# Fitting a minibinder to a clam fatty acid-binding protein

The starting design is a 68-residue minibinder with three helices, set against a fatty acid-binding protein type 2-like sequence from Veneridae, the venus clams. Every structure and binding outcome here comes from computation, not from experiment.

Target: MANDMKKFQEIFEGEWKWDRDENLVEAMKKMGNPEKEIEMFAGCKPTITFKLEGDYAFMNYEMVPGMGHKCTFKFNEEFDSKDELSGDNPTFHNKETATLTEDGVMVWVTKNQLTGPGKIDTYSEWFVKDGELHTPSSPLDDRSYKCNRIFKKVQK

Starting binder: MKLKLNEKGFSPPQKALVEEVEDILEEDLDEGIDLDEAVDRVFDKVGDKYEDDEIKAILYLLVVMIRR

A model of the two together, with the target as the first chain:
Amino acid sequence: MANDMKKFQEIFEGEWKWDRDENLVEAMKKMGNPEKEIEMFAGCKPTITFKLEGDYAFMNYEMVPGMGHKCTFKFNEEFDSKDELSGDNPTFHNKETATLTEDGVMVWVTKNQLTGPGKIDTYSEWFVKDGELHTPSSPLDDRSYKCNRIFKKVQK
Amino acid sequence: MKLKLNEKGFSPPQKALVEEVEDILEEDLDEGIDLDEAVDRVFDKVGDKYEDDEIKAILYLLVVMIRR
Repeated sequence: MANDMKKFQEIFEGEWKWDRDENLVEAMKKMGNPEKEIEMFAGCKPTITFKLEGDYAFMNYEMVPGMGHKCTFKFNEEFDSKDELSGDNPTFHNKETATLTEDGVMVWVTKNQLTGPGKIDTYSEWFVKDGELHTPSSPLDDRSYKCNRIFKKVQK
Repeated sequence: MKLKLNEKGFSPPQKALVEEVEDILEEDLDEGIDLDEAVDRVFDKVGDKYEDDEIKAILYLLVVMIRR
């Protein structure tokens, strides 16, 4: 098992439930998202599941149970992520690269493959602090402005 | 206009909600109702039967798909 996969498992593995947001609505407005889409997105309480699948990291991001985006990836290797719920007209399609730092931060560089309002490239840093998963995100070309969705670990 | 999410993995109540929302939006949009108004009408019609975050998640996907 690669060292970064073992560290990923130790830090992130499990189920994480949305707890709160910081600056989400304002950041989405600044990124060009229409107000109704912001309202609907921000009104959801997603769950994130991380685990290992063989030699790959697995993530499932569910807005509600059964309505999720799943991906498998290796660190430092670009992969496609694409909405499979919307048939031929995906609501997102990105090229993603994830890196795990020595400090245990999962860094995402996301290159948007779609055009339109809010379809920009982003930079995110995912980390666990004080038992909470933080996911601050900003435009790739403007790191001064960020939002954060914060999750708590689900105890099963 | 035909609106259809991939329902694989949804429970029967979730499938019913998705199909109900799709039908409401398709009918309203075909009649020329503004998208933001059509969204509000979905909440009026199904809001007492389903959780708010479920409705919002489905509407988010459909609205983004329509505006593309």

Helix 3 supplies most of the interface. Its Ala57, Ile58, Leu59 and Tyr60 cover a greasy patch formed by target Met40, Phe41, Met63, Val64 and Met67, and its Arg67 pairs with target Glu37. Helix 2 meets target Lys36, while Asn6 in the N-terminal loop hydrogen-bonds to the backbone of target Glu84 and Leu85.

Residues belong to the binder unless marked as the target's. Each trial mutates the best design so far, called the reference.

## Helix 3 and its flanks

Trial 1. Do phenylalanine in place of Leu5 and isoleucine in place of Val64 sacrifice binding strength?

Result: Yes, predicted strength falls sharply. Ile64 still touches target Thr91 but leaves target Glu37, and Phe5, like the leucine, only grazes the target. Phe10, Met65 and Arg68 also lose packing. The larger side chains may unsettle the fit, though neither can be blamed alone.

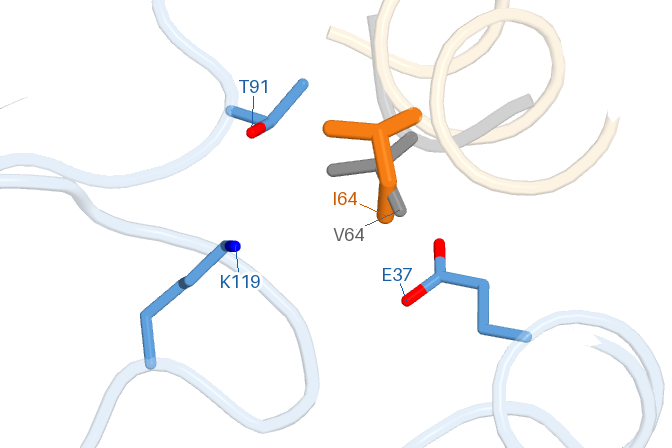
Isoleucine in place of Val64 near target Glu37, Thr91 and Lys119, with the old side chain gray, the new one orange and target residues blue. Throughout, dashed lines are the polar contacts of just the one model drawn; the description keeps to bonds found in a majority of the models.

Trial 2. Is it a gain or a loss to put tryptophan in place of Asp36, valine in place of Asp53, serine in place of Met65 and tyrosine in place of Arg68?

Result: Seemingly a loss, by prediction. Trp36 spreads over target Pro34, Lys36 and Glu37, Val53 settles against target Cys44 and Val64, and Tyr68 moves from target Leu114 to the loop around target Pro117. Ser65, however, cannot reach target Ser86 as methionine does. The added contacts do not explain the decline.

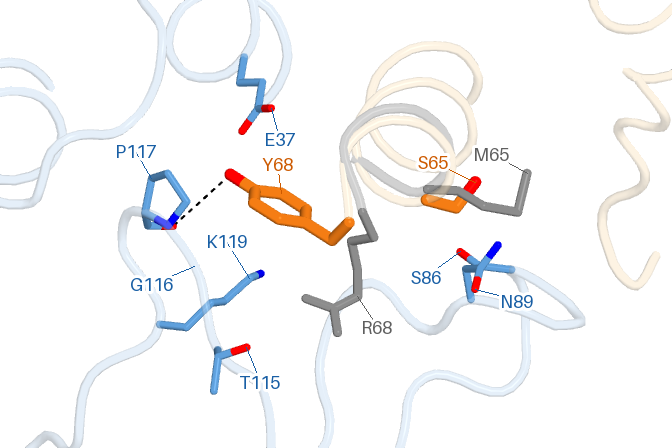
Tyrosine in place of Arg68 and serine in place of Met65, with target Ser86, Asn89, Pro117 and Lys119.

Trial 3. With serine in place of Val63, does the binder attach better than before?

Result: Yes, it is predicted to attach better, and this becomes the reference. Valine touches target Glu37 and Met40, whereas serine keeps only the glutamate. A small hydroxyl-bearing side chain is plausibly a better neighbor for that carboxylate than a branched hydrocarbon.

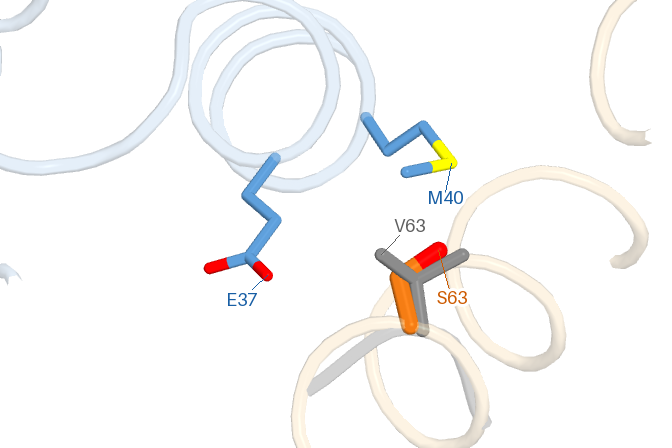
Serine in place of Val63, beside target Glu37 and Met40.

Trial 4. Does the variant with isoleucine in place of Ala57 lose affinity?

Result: Yes, computed affinity is lost. Isoleucine meets the same target Met63 and Val64 as alanine, while Tyr60 comes away from target Met63 and Phe10 from target Gly66. The extra bulk probably props the surfaces apart where a methyl group is enough.

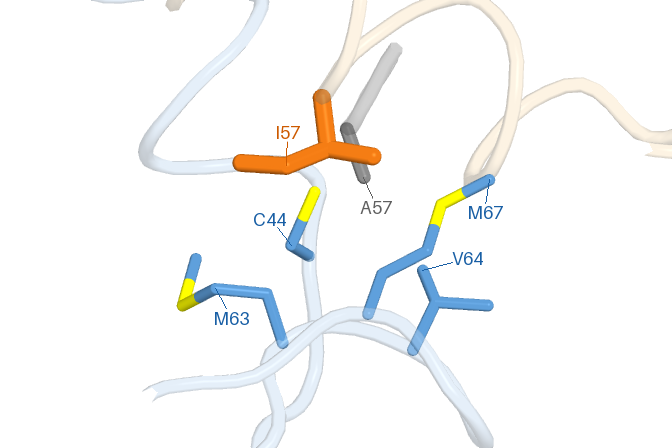
Isoleucine in place of Ala57, among target Cys44, Met63, Val64 and Met67.

## The polar rim and the C-terminal end

Trial 5. How does a variant with glutamate in place of Asp53, threonine in place of Lys56 and alanine in place of both Arg67 and Arg68 compare with the reference?

Result: Its predicted affinity falls far short. Glu53 gains a salt bridge to target Lys17, and Thr56 retains lysine's packing on target Met40 and Gly43. But Ala67 forfeits the salt bridge to target Glu37, and Ala68 drops arginine's hydrogen bonds to target Asn89 and Pro90. Stripping these anchors is a likely cause, though it is not tested separately.

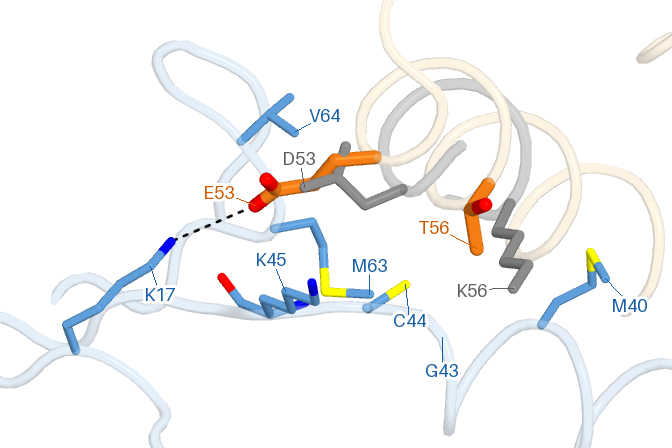
Threonine in place of Lys56 and glutamate in place of Asp53, with target Lys17, Met40, Gly43 and Val64.

Trial 6. Do glutamate in place of Leu5, glutamine in place of Asp36, histidine in place of Val64 and leucine in place of Arg68 cost anything in binding?

Result: Yes, much of the predicted binding is lost. The model cannot place this variant reliably, so its contacts are unknown. Leucine's side chain cannot make Arg68's hydrogen bonds to the target loop, but any of the mutations could contribute.

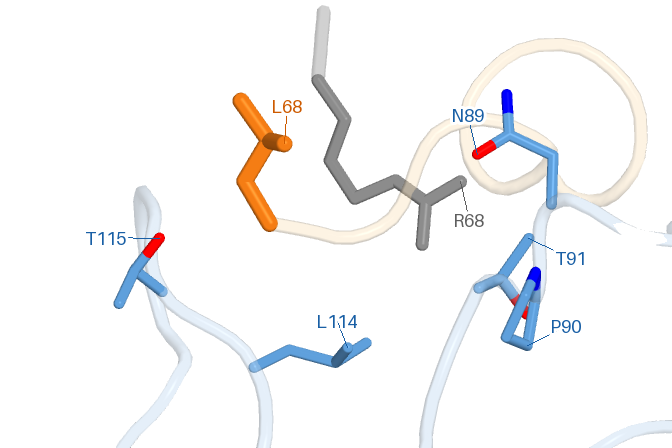
Leucine in place of Arg68, overlaid on the reference pose near target Asn89, Pro90 and Leu114.

Trial 7. Does arginine in place of Val64 sacrifice binding strength?

Result: No, modelled strength is preserved, and the reference stays. Valine's packing on target Glu37 and Thr91 gives way to a hydrogen bond with the backbone of target Thr91. The exchange appears roughly even.

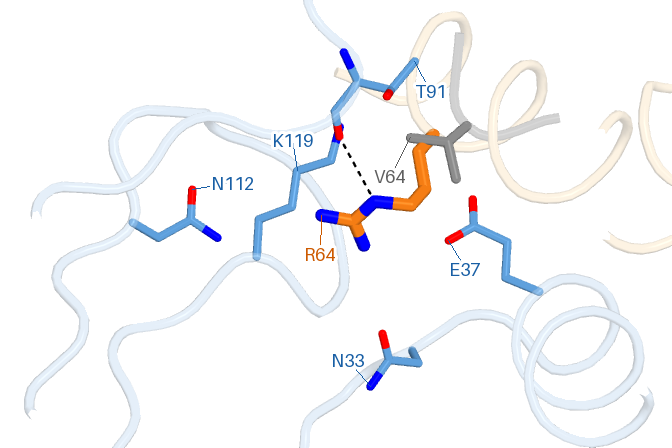
Arginine in place of Val64, near target Glu37, Thr91 and Lys119.

## Helices 2 and 3 along the target's loops

Trial 8. Are isoleucine in place of Val39 and tyrosine in place of Glu54 a gain or a loss?

Result: Seemingly a gain in predicted binding, and both are carried forward. In the reference, both positions barely reach the target. Ile39 now rests on target Met40, while Tyr54 lies against target Val64, Pro65 and Met67 and hydrogen-bonds to that proline's backbone. Both seem to fill space beside nonpolar surface, and their contributions cannot be separated.

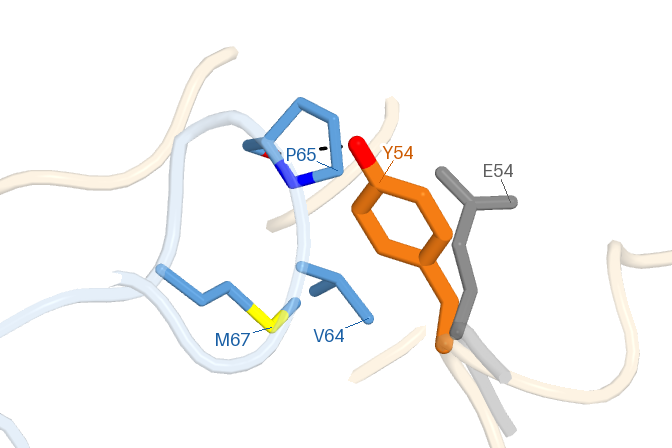
Tyrosine in place of Glu54, beside target Val64, Pro65 and Met67.

Trial 9. With serine in place of Tyr54, tyrosine in place of Leu59, lysine in place of Val64 and tryptophan in place of Arg67, does the binder attach better?

Result: No, it is predicted to attach far less well, and no trustworthy pose emerges. The mutations remove the ring lying on target Pro65 and the charge paired with target Glu37, and alter the side chains facing target Met40 and Thr91. Which change matters most is unresolved.

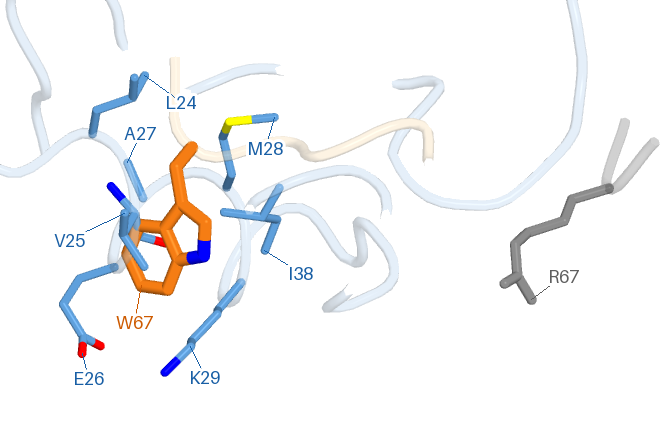
Tryptophan in place of Arg67, overlaid on the reference pose, with target Leu24 through Lys29 and Ile38.

Trial 10. Does a variant with glutamate in place of Asp53, asparagine in place of Leu61, arginine in place of Val64 and glutamine in place of Arg68 lose affinity?

Result: No, it gains predicted affinity and becomes the reference. Glu53 keeps aspartate's contact with target Val64 and extends to target Cys44 and the backbone of target Lys45. Asn61 hydrogen-bonds to target Thr91, which leucine only leans on. Arg64 bonds to that threonine's backbone and makes backbone-mediated hydrogen bonds with target Glu37 and Lys119. Gln68 trades a bond to target Asn89 for one to the backbone of target Pro90.

Polar side chains appear to suit these exposed loop edges. Arg64 alone is neutral in trial 7, so the gain probably involves the other mutations or their combination.

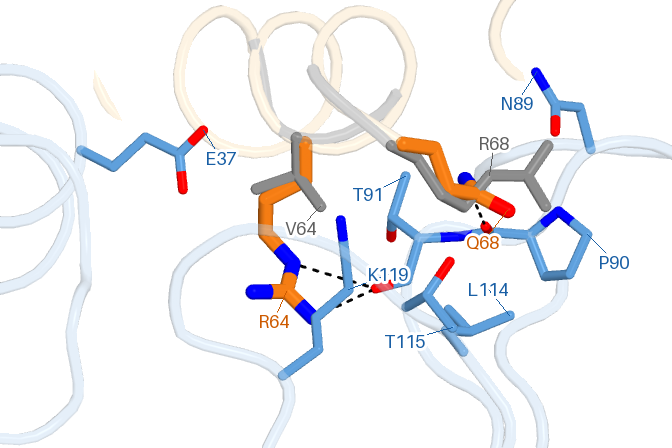
Glutamine in place of Arg68 and arginine in place of Val64, with target Glu37, Pro90, Thr91, Leu114 and Lys119.

## The N-terminal loop and the greasy patch

Trial 11. How does a variant with lysine in place of Glu7 and valine in place of Ile58 compare with the reference?

Result: It matches the reference closely in computed affinity and is not kept. Position 7 has no lasting target contact with either charge, and the shorter Val58 still reaches target Met67, which probably explains the tolerance.

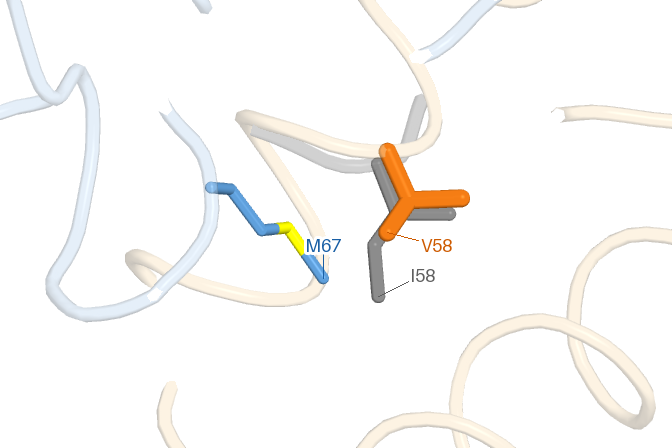
Valine in place of Ile58, beside target Met67.

Trial 12. Does lysine in place of Leu5 cost anything in binding?

Result: Yes, predicted binding weakens. In the reference, Leu5 nestles against target Leu85, but lysine finds no stable partner. The pose shifts, and Asn6 loses its hydrogen bonds to target Glu84 and Leu85. The leucine may hold this loop in register for its neighbor.

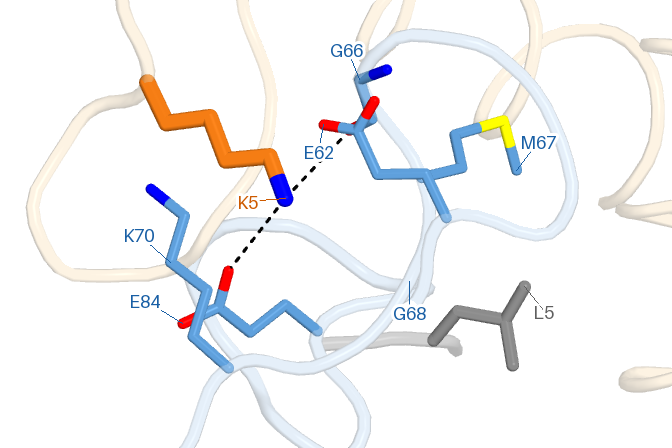
Lysine in place of Leu5, with the old binder overlaid on the new pose near target Gly66, Met67 and Glu84.

Trial 13. Does isoleucine in place of Lys56 sacrifice binding strength?

Result: Yes, some modelled strength is sacrificed. Isoleucine keeps target Met40 but swaps target Gly43 for target Cys44. Glu53 loses its hold on target Cys44 and Lys45, and Tyr54 packs less well on target Pro65. Branching close to the backbone may crowd this end of the helix.

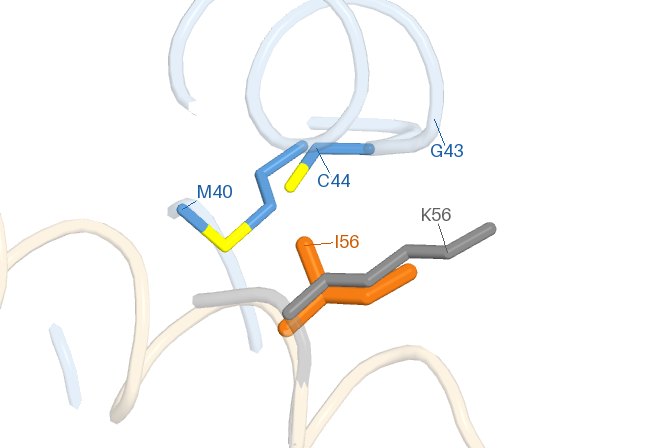
Isoleucine in place of Lys56, near target Met40, Gly43 and Cys44.

Trial 14. Is it a gain or a loss to put leucine in place of Lys8, glutamate in place of Asp36, tryptophan in place of Tyr54 and tyrosine in place of Leu59?

Result: Seemingly a large loss, by prediction. Leu8 only brushes the target, Glu36 leaves target Lys36, and Trp54 lacks tyrosine's packing and hydrogen bond at target Pro65. Tyr59 spans target Lys36 and Met40, while Ile39 loses both and Tyr60 loses the methionine. The new ring may displace its neighbors, but no mutation is isolated.

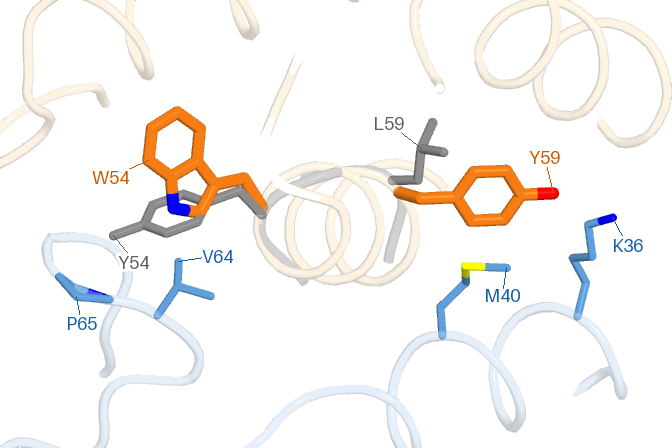
Tryptophan in place of Tyr54 and tyrosine in place of Leu59, with target Lys36, Met40, Val64 and Pro65.

Trial 15. With glutamate in place of Tyr60, does the binder attach better?

Result: No, it is expected to attach less well. Glutamate retains target Glu37, Met40 and Phe41 but misses target Met63, as Ala57 now does too. New hydrogen bonds from Asn61 and Arg64 do not compensate. A carboxylate is probably unwelcome among nonpolar residues and next to another acid.

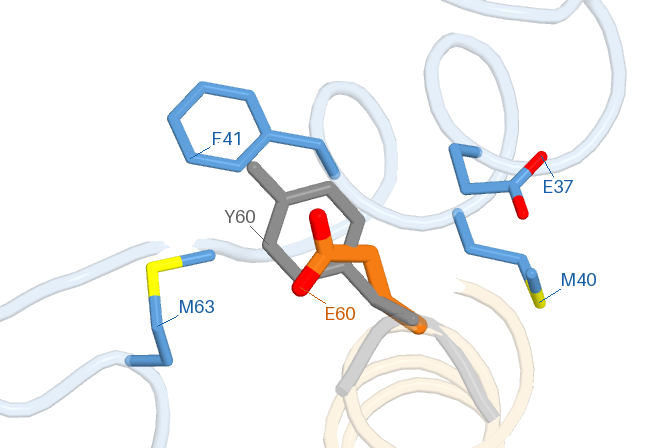
Glutamate in place of Tyr60, among target Glu37, Met40, Phe41 and Met63.

Trial 16. Does a variant with methionine in place of Phe10 and leucine in place of Lys56 lose affinity?

Result: No, predicted affinity is preserved, and the reference stands. Met10 gives up most of phenylalanine's contact with target Gly66, Met67 and Leu85. Leu56 lies on target Met40 and Gly43, just as lysine does. Set beside trial 13, this suggests that shape matters more than charge at position 56, although the paired mutations could offset each other.

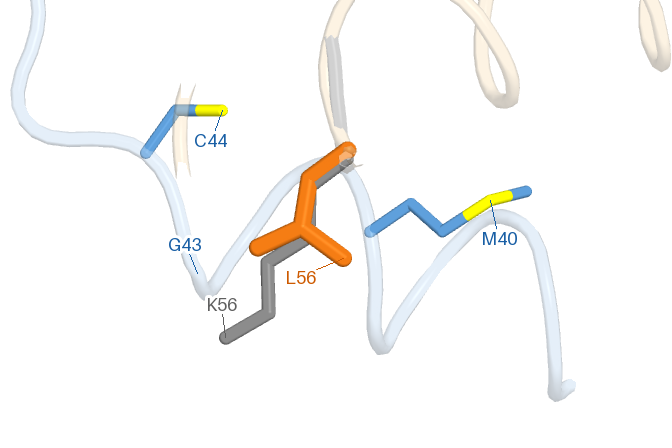
Leucine in place of Lys56, near target Met40, Gly43 and Cys44.

## The whole interface

The best design comes from trial 10 and carries Ile39, Glu53, Tyr54, Asn61, Ser63, Arg64 and Gln68. Its predicted binding is far better than the starting design's, with a confidently modelled interface in which Ser63 hydrogen-bonds to target Glu37.

Final binder: MKLKLNEKGFSPPQKALVEEVEDILEEDLDEGIDLDEAIDRVFDKVGDKYEDEYIKAILYNLSRMIRQ

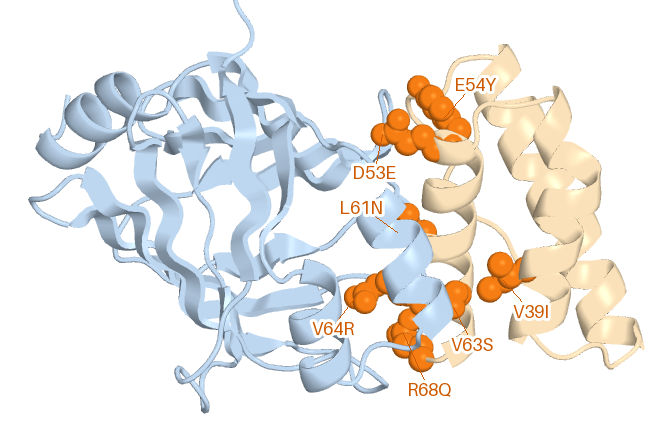
The final complex, with the target pale blue, the binder pale orange and side chains that differ from the start as orange spheres.

The predictions favor a snug nonpolar center on the target's methionine-rich patch: a small residue at binder position 57, an aromatic at 60, and moderate aliphatic side chains at 39, 58 and 59. Tyrosine suits position 54, where it both packs and hydrogen-bonds. Position 56 seems to need a side chain that can lie across target Met40 and Gly43.

Around that center, they favor polar partners: Ser63 and Arg67 for target Glu37, Glu53 for the backbone of target Lys45, and Asn61, Arg64 and Gln68 for target Pro90 and Thr91. Support for most of these comes from combined mutations. Leu5 and Asn6 secure the N-terminal loop at target Glu84 and Leu85.

The predictions discourage bulk at 57, isoleucine at 56, an acid at 60 and lysine at 5. Less certainly, they also argue against a ring at 59 and against stripping the polar side chains from 67 and 68.